The target is the UPF0235 protein GH146_00215.

Target sequence: MRLQETAQGVVLDVYVKPNSKEFRLELDEGELVVLCREAPVKGKVNKELLKKFSRLFGRKVELVSGFTSRQKKFLISDIEVDEVNRILASASNTR

Starting nanobody (VHH), numbered sequentially along the chain: DVQLVESGGGLVQAGGSLRVSCAASGRISDEYAFGWFRQAPGKEREFVAAIILDLGFTYYADSVKGRFTISRDSAKNTVYLQMNSLKPEDTAVYYCAAKEALSFSELPLAGKYDYWGQGTQVTVSS

This is the structural model for those sequences.
Amino acid sequence: MRLQETAQGVVLDVYVKPNSKEFRLELDEGELVVLCREAPVKGKVNKELLKKFSRLFGRKVELVSGFTSRQKKFLISDIEVDEVNRILASASNTR
Amino acid sequence: DVQLVESGGGLVQAGGSLRVSCAASGRISDEYAFGWFRQAPGKEREFVAAIILDLGFTYYADSVKGRFTISRDSAKNTVYLQMNSLKPEDTAVYYCAAKEALSFSELPLAGKYDYWGQGTQVTVSS
Repeated sequence: MRLQETAQGVVLDVYVKPNSKEFRLELDEGELVVLCREAPVKGKVNKELLKKFSRLFGRKVELVSGFTSRQKKFLISDIEVDEVNRILASASNTR
Repeated sequence: DVQLVESGGGLVQAGGSLRVSCAASGRISDEYAFGWFRQAPGKEREFVAAIILDLGFTYYADSVKGRFTISRDSAKNTVYLQMNSLKPEDTAVYYCAAKEALSFSELPLAGKYDYWGQGTQVTVSS
């Protein structure tokens, strides 16, 4: 998983799989893969991810690259990399 | 509004297993988090486990990690707590709580939850 600490917060690199049956986060060989329910049209995936990440981390989240790409970068404001790792490690992604 | 009813409590021998359930009614969106808390006589209510429904995220108190599993059945609008390897120290009234849109850091904080059930007694005999 690629996390980059910045002065504003942490940049989270994700690979997105749209049109999934359920929303799910997976760590795959150190890469964060996000399964989204939304179709990859009209920014629906971006809106879903921004909403869910902002709630999960309790912080402002911005899409900073990958607006039309499955490979996306999100800035999570005012958070430390250790806290991001702790939250993601606590996720239950089994079944 | 949301109503919560716990069930499945009872008497079990140490080392045994028990599953308690939290049936939710009312308007429950996928953004809800559900928490299990417990209170033994003369003690403070303590956090046990929580789940955020649409994210599938679970979080456990250290004292129950590896022994308890929180889960949900979305078709039945029900959250479960499977309790294995029970100890006399697990004896308590178990409460279900719920709140929409909790962040991860808010999950163990009883004061963040708006809706509470009446509780179900779990008694573990030695």

All structures and binding effects here come from computation, not from measurement.

## Trial 1: S103T

S103T, in the binder's CDR3, reduces predicted binding relative to the starting design. The serine only grazes target R55, L56 and G58, while threonine, with its extra methyl group, presses against R55 and G58. Binder D30 also gains a salt bridge to target R37. The added contact brings no benefit, perhaps because a branched side chain fits poorly this close to the target. The starting design remains the current lead.

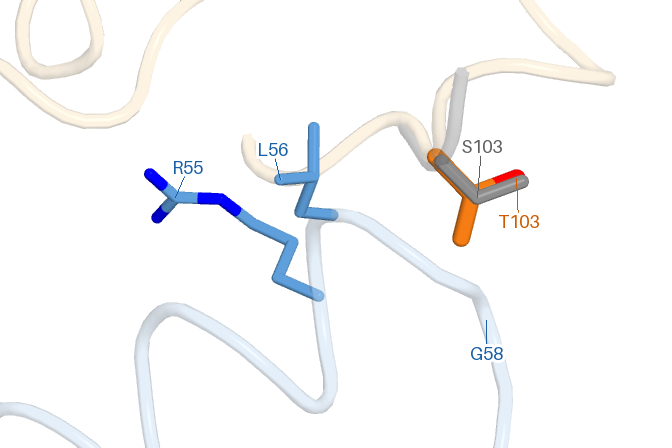
Binder change S103T beside target R55, L56 and G58, with the old side chain in gray, the new one in orange and target residues in blue. These views use one predicted model apiece and draw its polar contacts as dashes; the text goes by what most predictions agree on, which may be fewer bonds.

## Trial 2: E31S+F57E

With E31S+F57E, the design ranks far lower, and the model cannot place it reliably on the target. In the current lead, E31 in CDR1 forms a salt bridge with target K51, lies against target R55 and shares a backbone hydrogen bond with it. F57 in CDR2 covers a nonpolar patch made of target L25, L56, I87 and A91. Serine gives up the charge pairing, and glutamate would bring a charge to an oily surface. Either could account for the result, and both are dropped.

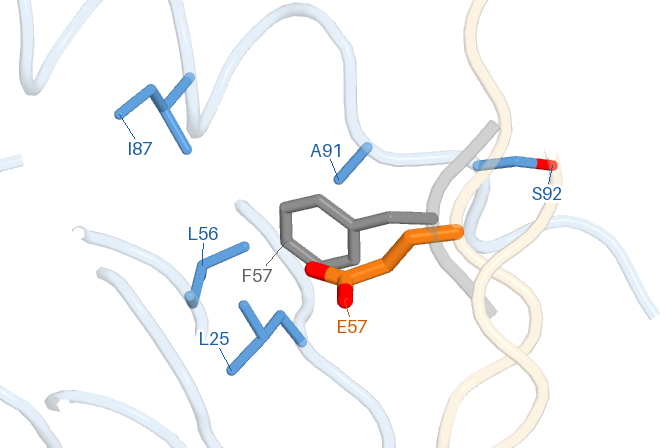
Binder change F57E, laid onto the earlier design's pose, with target L25, L56, I87, A91 and S92.

## Trial 3: A33S

A33S leaves predicted binding essentially unchanged. Neither alanine nor serine at this CDR1 position keeps a consistent contact with the target, so the new hydroxyl has no evident partner there. The salt bridge from binder D30 to target R37 appears again, with no clear benefit. The current lead keeps A33.

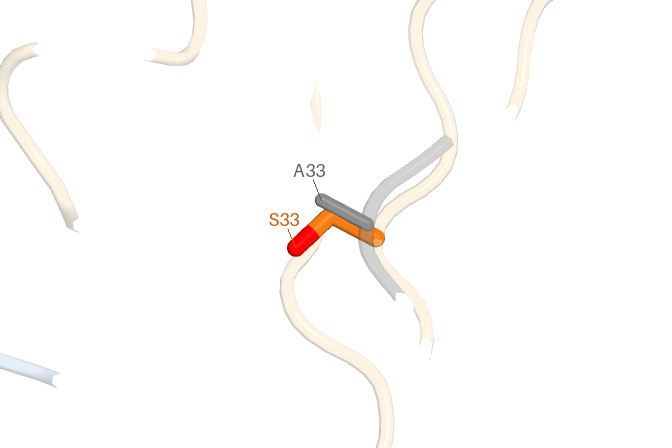
Binder change A33S, with no target residue near enough to be drawn.

## Trial 4: Y59F

The predicted effect of Y59F is negative. This CDR2 tyrosine sits at the rim of the interface, just brushing target S90, and phenylalanine does the same. The contacts do not explain the loss. One possibility is that a wholly nonpolar ring is less comfortable at the rim than a side chain with a hydroxyl. The change is not kept.

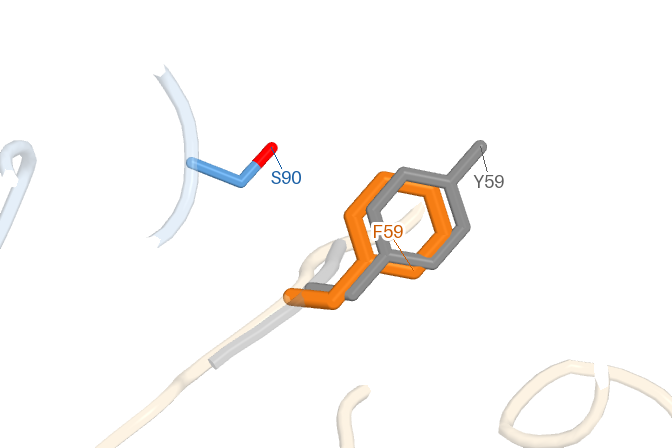
Binder change Y59F near target S90.

## Trial 5: S105R

S105R improves predicted binding. The CDR3 serine has no lasting contact with the target, but the long arginine reaches E83 on a target helix, lies against it and forms a salt bridge. That new charge pair probably outweighs two apparent costs: the arginine comes close to the positively charged target R59, and binder F104 loses its contact with target S90. This design becomes the current lead.

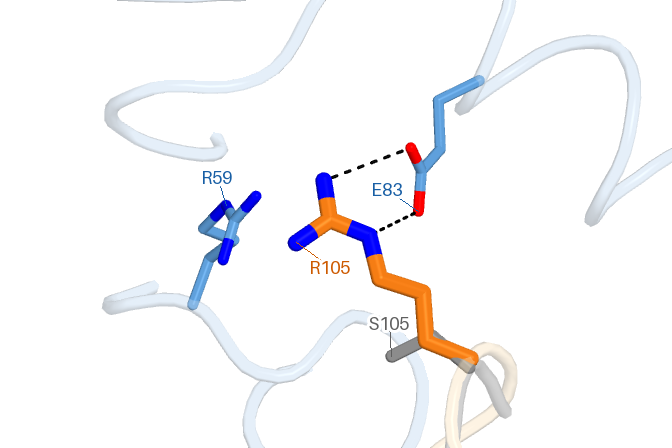
Binder change S105R with target R59 and E83.

## Trial 6: D54E+R105A

D54E+R105A makes the design far less likely to bind, by the model, which finds no dependable arrangement for the complex. In the current lead, D54 in CDR2 rests against target K52 and forms a salt bridge with target R55. Glutamate keeps the charge but carries it one carbon farther out, which may spoil the fit. Alanine at binder position 105 cannot make the salt bridge to target E83. The share of each change is unknown, and neither is carried forward.

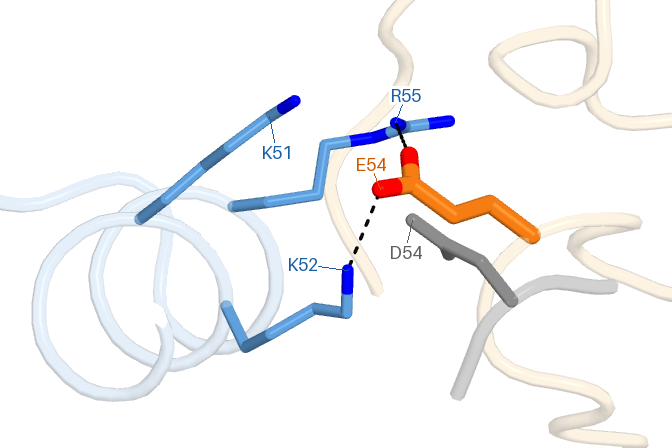
Binder change D54E with target K51, K52 and R55.

## Trial 7: F57V+Y59S

The pair F57V+Y59S, both in CDR2, ranks higher. In the current lead, F57 lies across target L56, I87, S90 and A91, and the smaller valine keeps only L56 and A91. Serine at binder position 59 gives up the tyrosine's faint contact with target S90, while binder F104 regains its contact with that residue.

Removing two aromatic rings may let the loops settle better, with valine still giving nonpolar cover to the patch. Neither change is tested alone, so the gain belongs to the pair. Both join R105 in the current lead.

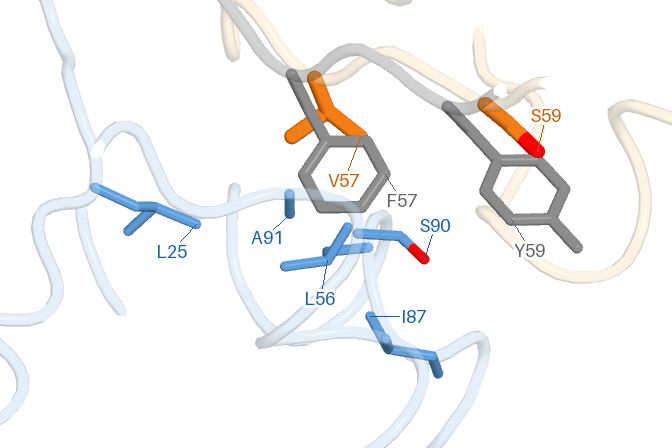
Binder changes F57V+Y59S with target L25, L56, I87, S90 and A91.

## Trial 8: I52V+T58S

Predicted binding is reduced by I52V+T58S, which trims a methyl group from each of two CDR2 residues. Valine, like isoleucine, only skims target R55. T58 lightly touches target S90, whereas S58 makes a backbone hydrogen bond with target T94, as binder G56 now does too.

Binder E31 gains a salt bridge to target R55, and binder L55 moves against that same arginine. However, binder L55 leaves target F23 and binder V57 leaves target L56. The loop seems to trade nonpolar packing for less useful contacts. The current lead stays as it is.

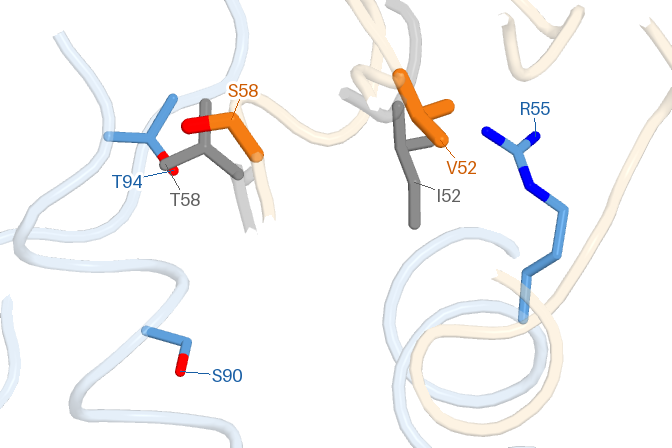
Binder changes I52V+T58S with target R55, S90 and T94.

## Trial 9: G56N

G56N is computed to be favorable. The CDR2 glycine has only glancing contact with target A91 and N93. Asparagine adds an amide side chain that hydrogen bonds to the backbone of target F23, a loop residue whose contact with binder L55 is already part of the interface. This bond plausibly secures the edge of CDR2, and the design gains even though binder D54 loses a salt bridge to target K52. N56 is carried into the current lead.

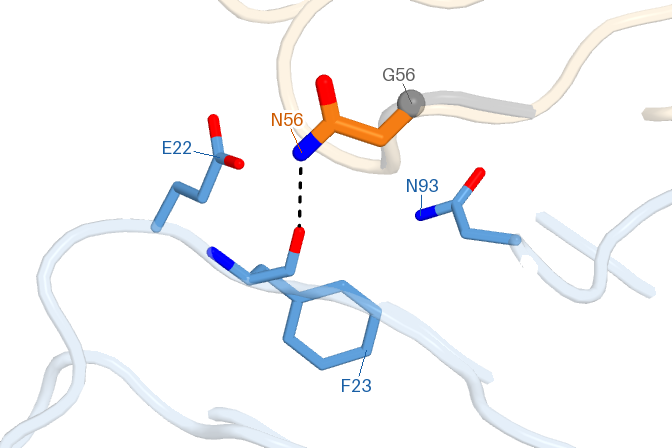
Binder change G56N with target E22, F23 and N93.

## Trial 10: I52Y+S103G

For I52Y+S103G, the predicted effect is negative. Despite its size, tyrosine at binder position 52 adds only a faint contact with target L56 to the one with R55. Glycine at binder position 103 stays marginally in touch with target R55 and L56 but no longer with G58.

Several shifts look helpful: binder D54 pairs with target K52, binder L55 meets target R55, and binder R105 lies against target E83 and away from R59. Yet binder V57 comes off target L56. That loss, or a more flexible CDR3, may be responsible. Both changes are set aside.

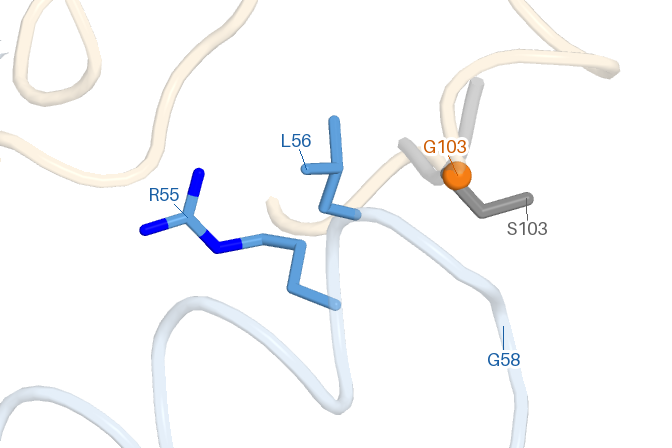
Binder change S103G with target R55, L56 and G58.

## Trial 11: D54Q

D54Q reduces predicted binding sharply. Glutamine still lies against target K52, but its neutral amide cannot replace the aspartate's salt bridge to target R55. Binder E31 also loses its contact with R55. Taken with trial 6, this suggests that the position needs a negative charge beside these basic residues, and possibly aspartate's short reach as well. The current lead keeps D54.

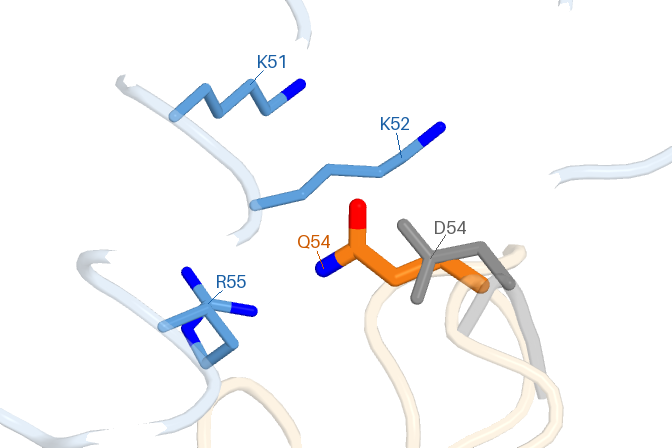
Binder change D54Q with target K51, K52 and R55.

## Trial 12: S103Q

The design with S103Q ranks lower. Like threonine in trial 1, glutamine makes firmer contact with target R55 and G58 than serine does. Meanwhile, the backbone-to-backbone hydrogen bond between binder F104 and target L56 disappears, along with binder V57's contact with L56. The larger side chain appears to wedge the neighboring residues away from this leucine. S103 stays in the current lead.

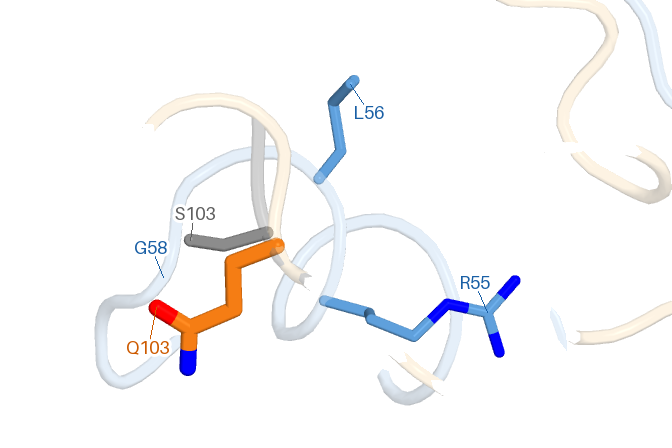
Binder change S103Q with target R55, L56 and G58.

## Trial 13: N56G+A101G

N56G+A101G is computed to be unfavorable. Returning binder position 56 to glycine removes the hydrogen bond to the backbone of target F23 and leaves only a slight touch on target A91. The salt bridge from binder D54 to target K52 returns. In CDR3, alanine and glycine at position 101 both just reach target R55. The loss mirrors the gain in trial 9, so N56G is the likely cause, though A101G may contribute. Neither is kept.

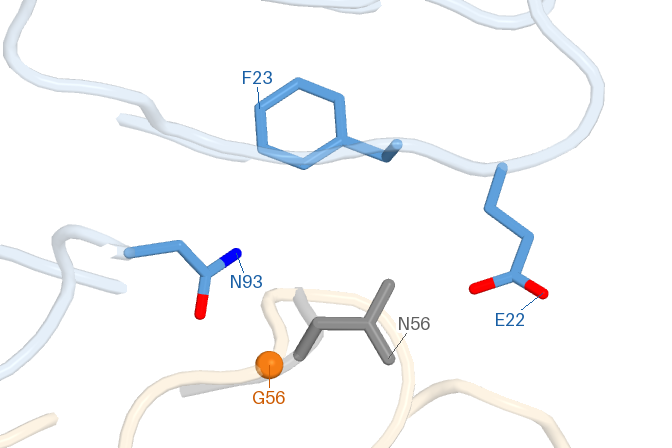
Binder change N56G with target E22, F23 and N93.

## Trial 14: E31I

E31I has a strongly negative predicted effect, and the model no longer settles on a trustworthy complex. In the current lead, the glutamate forms a salt bridge with target K51 and lies along target R55. Isoleucine offers a branched hydrocarbon to these two positive side chains and can pair with neither. This single change points to the acid at binder position 31 as an anchor, in agreement with trial 2. E31 is retained.

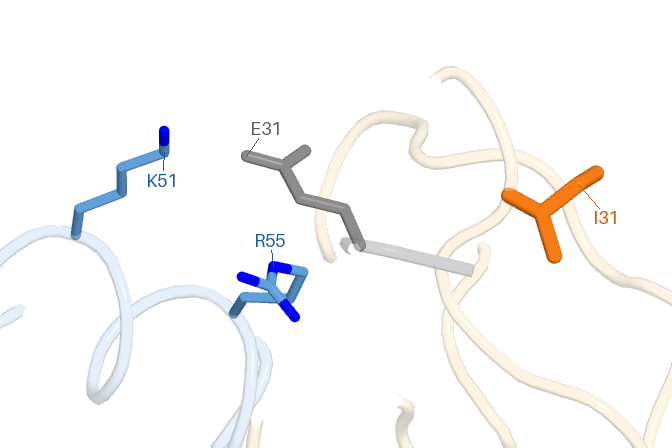
Binder change E31I, laid onto the earlier design's pose, with target K51 and R55.

## Trial 15: L102Y

By the model, L102Y makes the design much less likely to bind. Leucine and tyrosine at this CDR3 position each make only marginal contact with target R55, and binder D54 even regains its salt bridge to target K52. The contacts do not account for so large a drop. The leucine may help shape CDR3 in a way that the bulkier ring cannot. The current lead is unchanged.

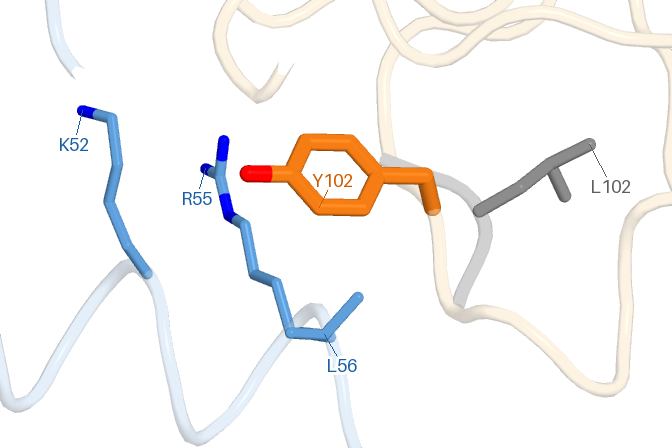
Binder change L102Y with target K52, R55 and L56.

## Trial 16: L102D

Predicted binding is reduced with L102D. An acid near target R55 could in principle form a salt bridge, but the aspartate remains as peripheral as the leucine and forms none. The binder thus exchanges a nonpolar side chain for a charge with no partner on the target, which may unsettle the loop. The change is dropped.

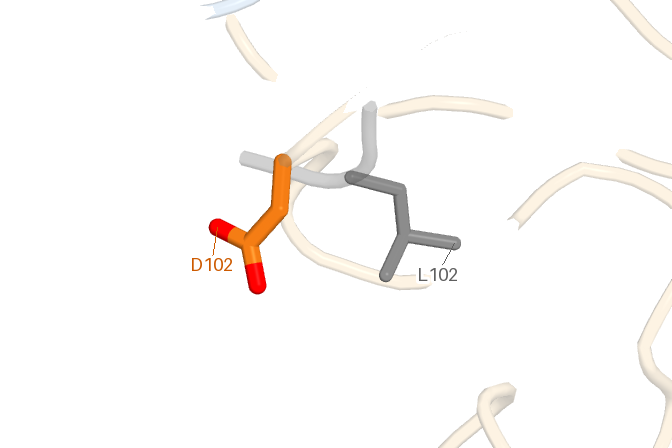
Binder change L102D, with no target residue within drawing range.

## Trial 17: L102E

L102E ranks lower than the current lead. Glutamate reaches farther than aspartate, yet it too only grazes target R55 and makes no salt bridge. Tyrosine and both acids fare worse than leucine with the same faint contact, which suggests that this position matters through the binder's own structure. L102 is kept.

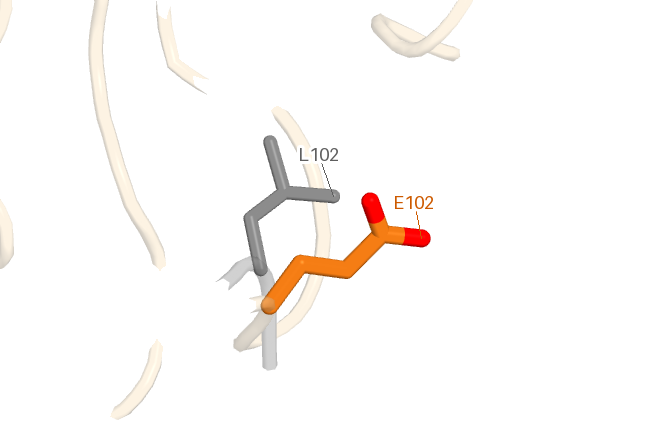
Binder change L102E, with no target residue close enough to show.

## The final design

The best design overall is the one from trial 9, carrying G56N+F57V+Y59S+S105R. It ranks far higher than the starting design, and its interface is predicted with confidence.

Final sequence: DVQLVESGGGLVQAGGSLRVSCAASGRISDEYAFGWFRQAPGKEREFVAAIILDLNVTSYADSVKGRFTISRDSAKNTVYLQMNSLKPEDTAVYYCAAKEALSFRELPLAGKYDYWGQGTQVTVSS

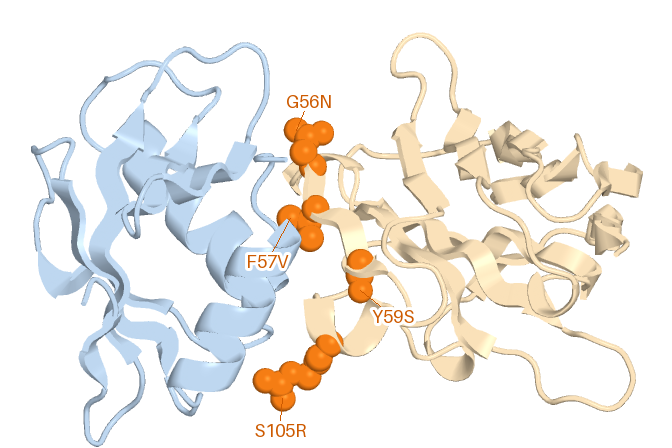
The whole final complex, with the target in pale blue, the binder in pale orange and the side chains that differ from the start as orange spheres.

## What this target wants from a binder

The predictions favor acidic side chains facing the target's basic helix: glutamate at binder position 31 for target K51, and aspartate at binder position 54 for target R55. Every design that alters either ranks far lower. Binder D30 also pairs with target R37 in the final model, although that bridge alone does not track with improvement.

Beside these charges, the predictions favor nonpolar cover. Binder L55 lies against target F23, K52 and L56, and binder V57, adopted together with S59, meets target L56 and A91. Binder F104 covers target I87 and S90 while its backbone hydrogen bonds to that of target L56.

At the edges, the model rewards polar side chains with a definite partner: asparagine at binder position 56 for the backbone of target F23, and arginine at binder position 105 for target E83. Binder T58 adds a backbone hydrogen bond with target S90.

The predictions argue against removing the anchoring acids, enlarging binder S103, replacing binder L102 with tyrosine or an acid, and accepting new contacts at the cost of those around target L56. Binder I52 and A101 are changed only in pairs that rank lower, so the evidence for keeping them is weaker.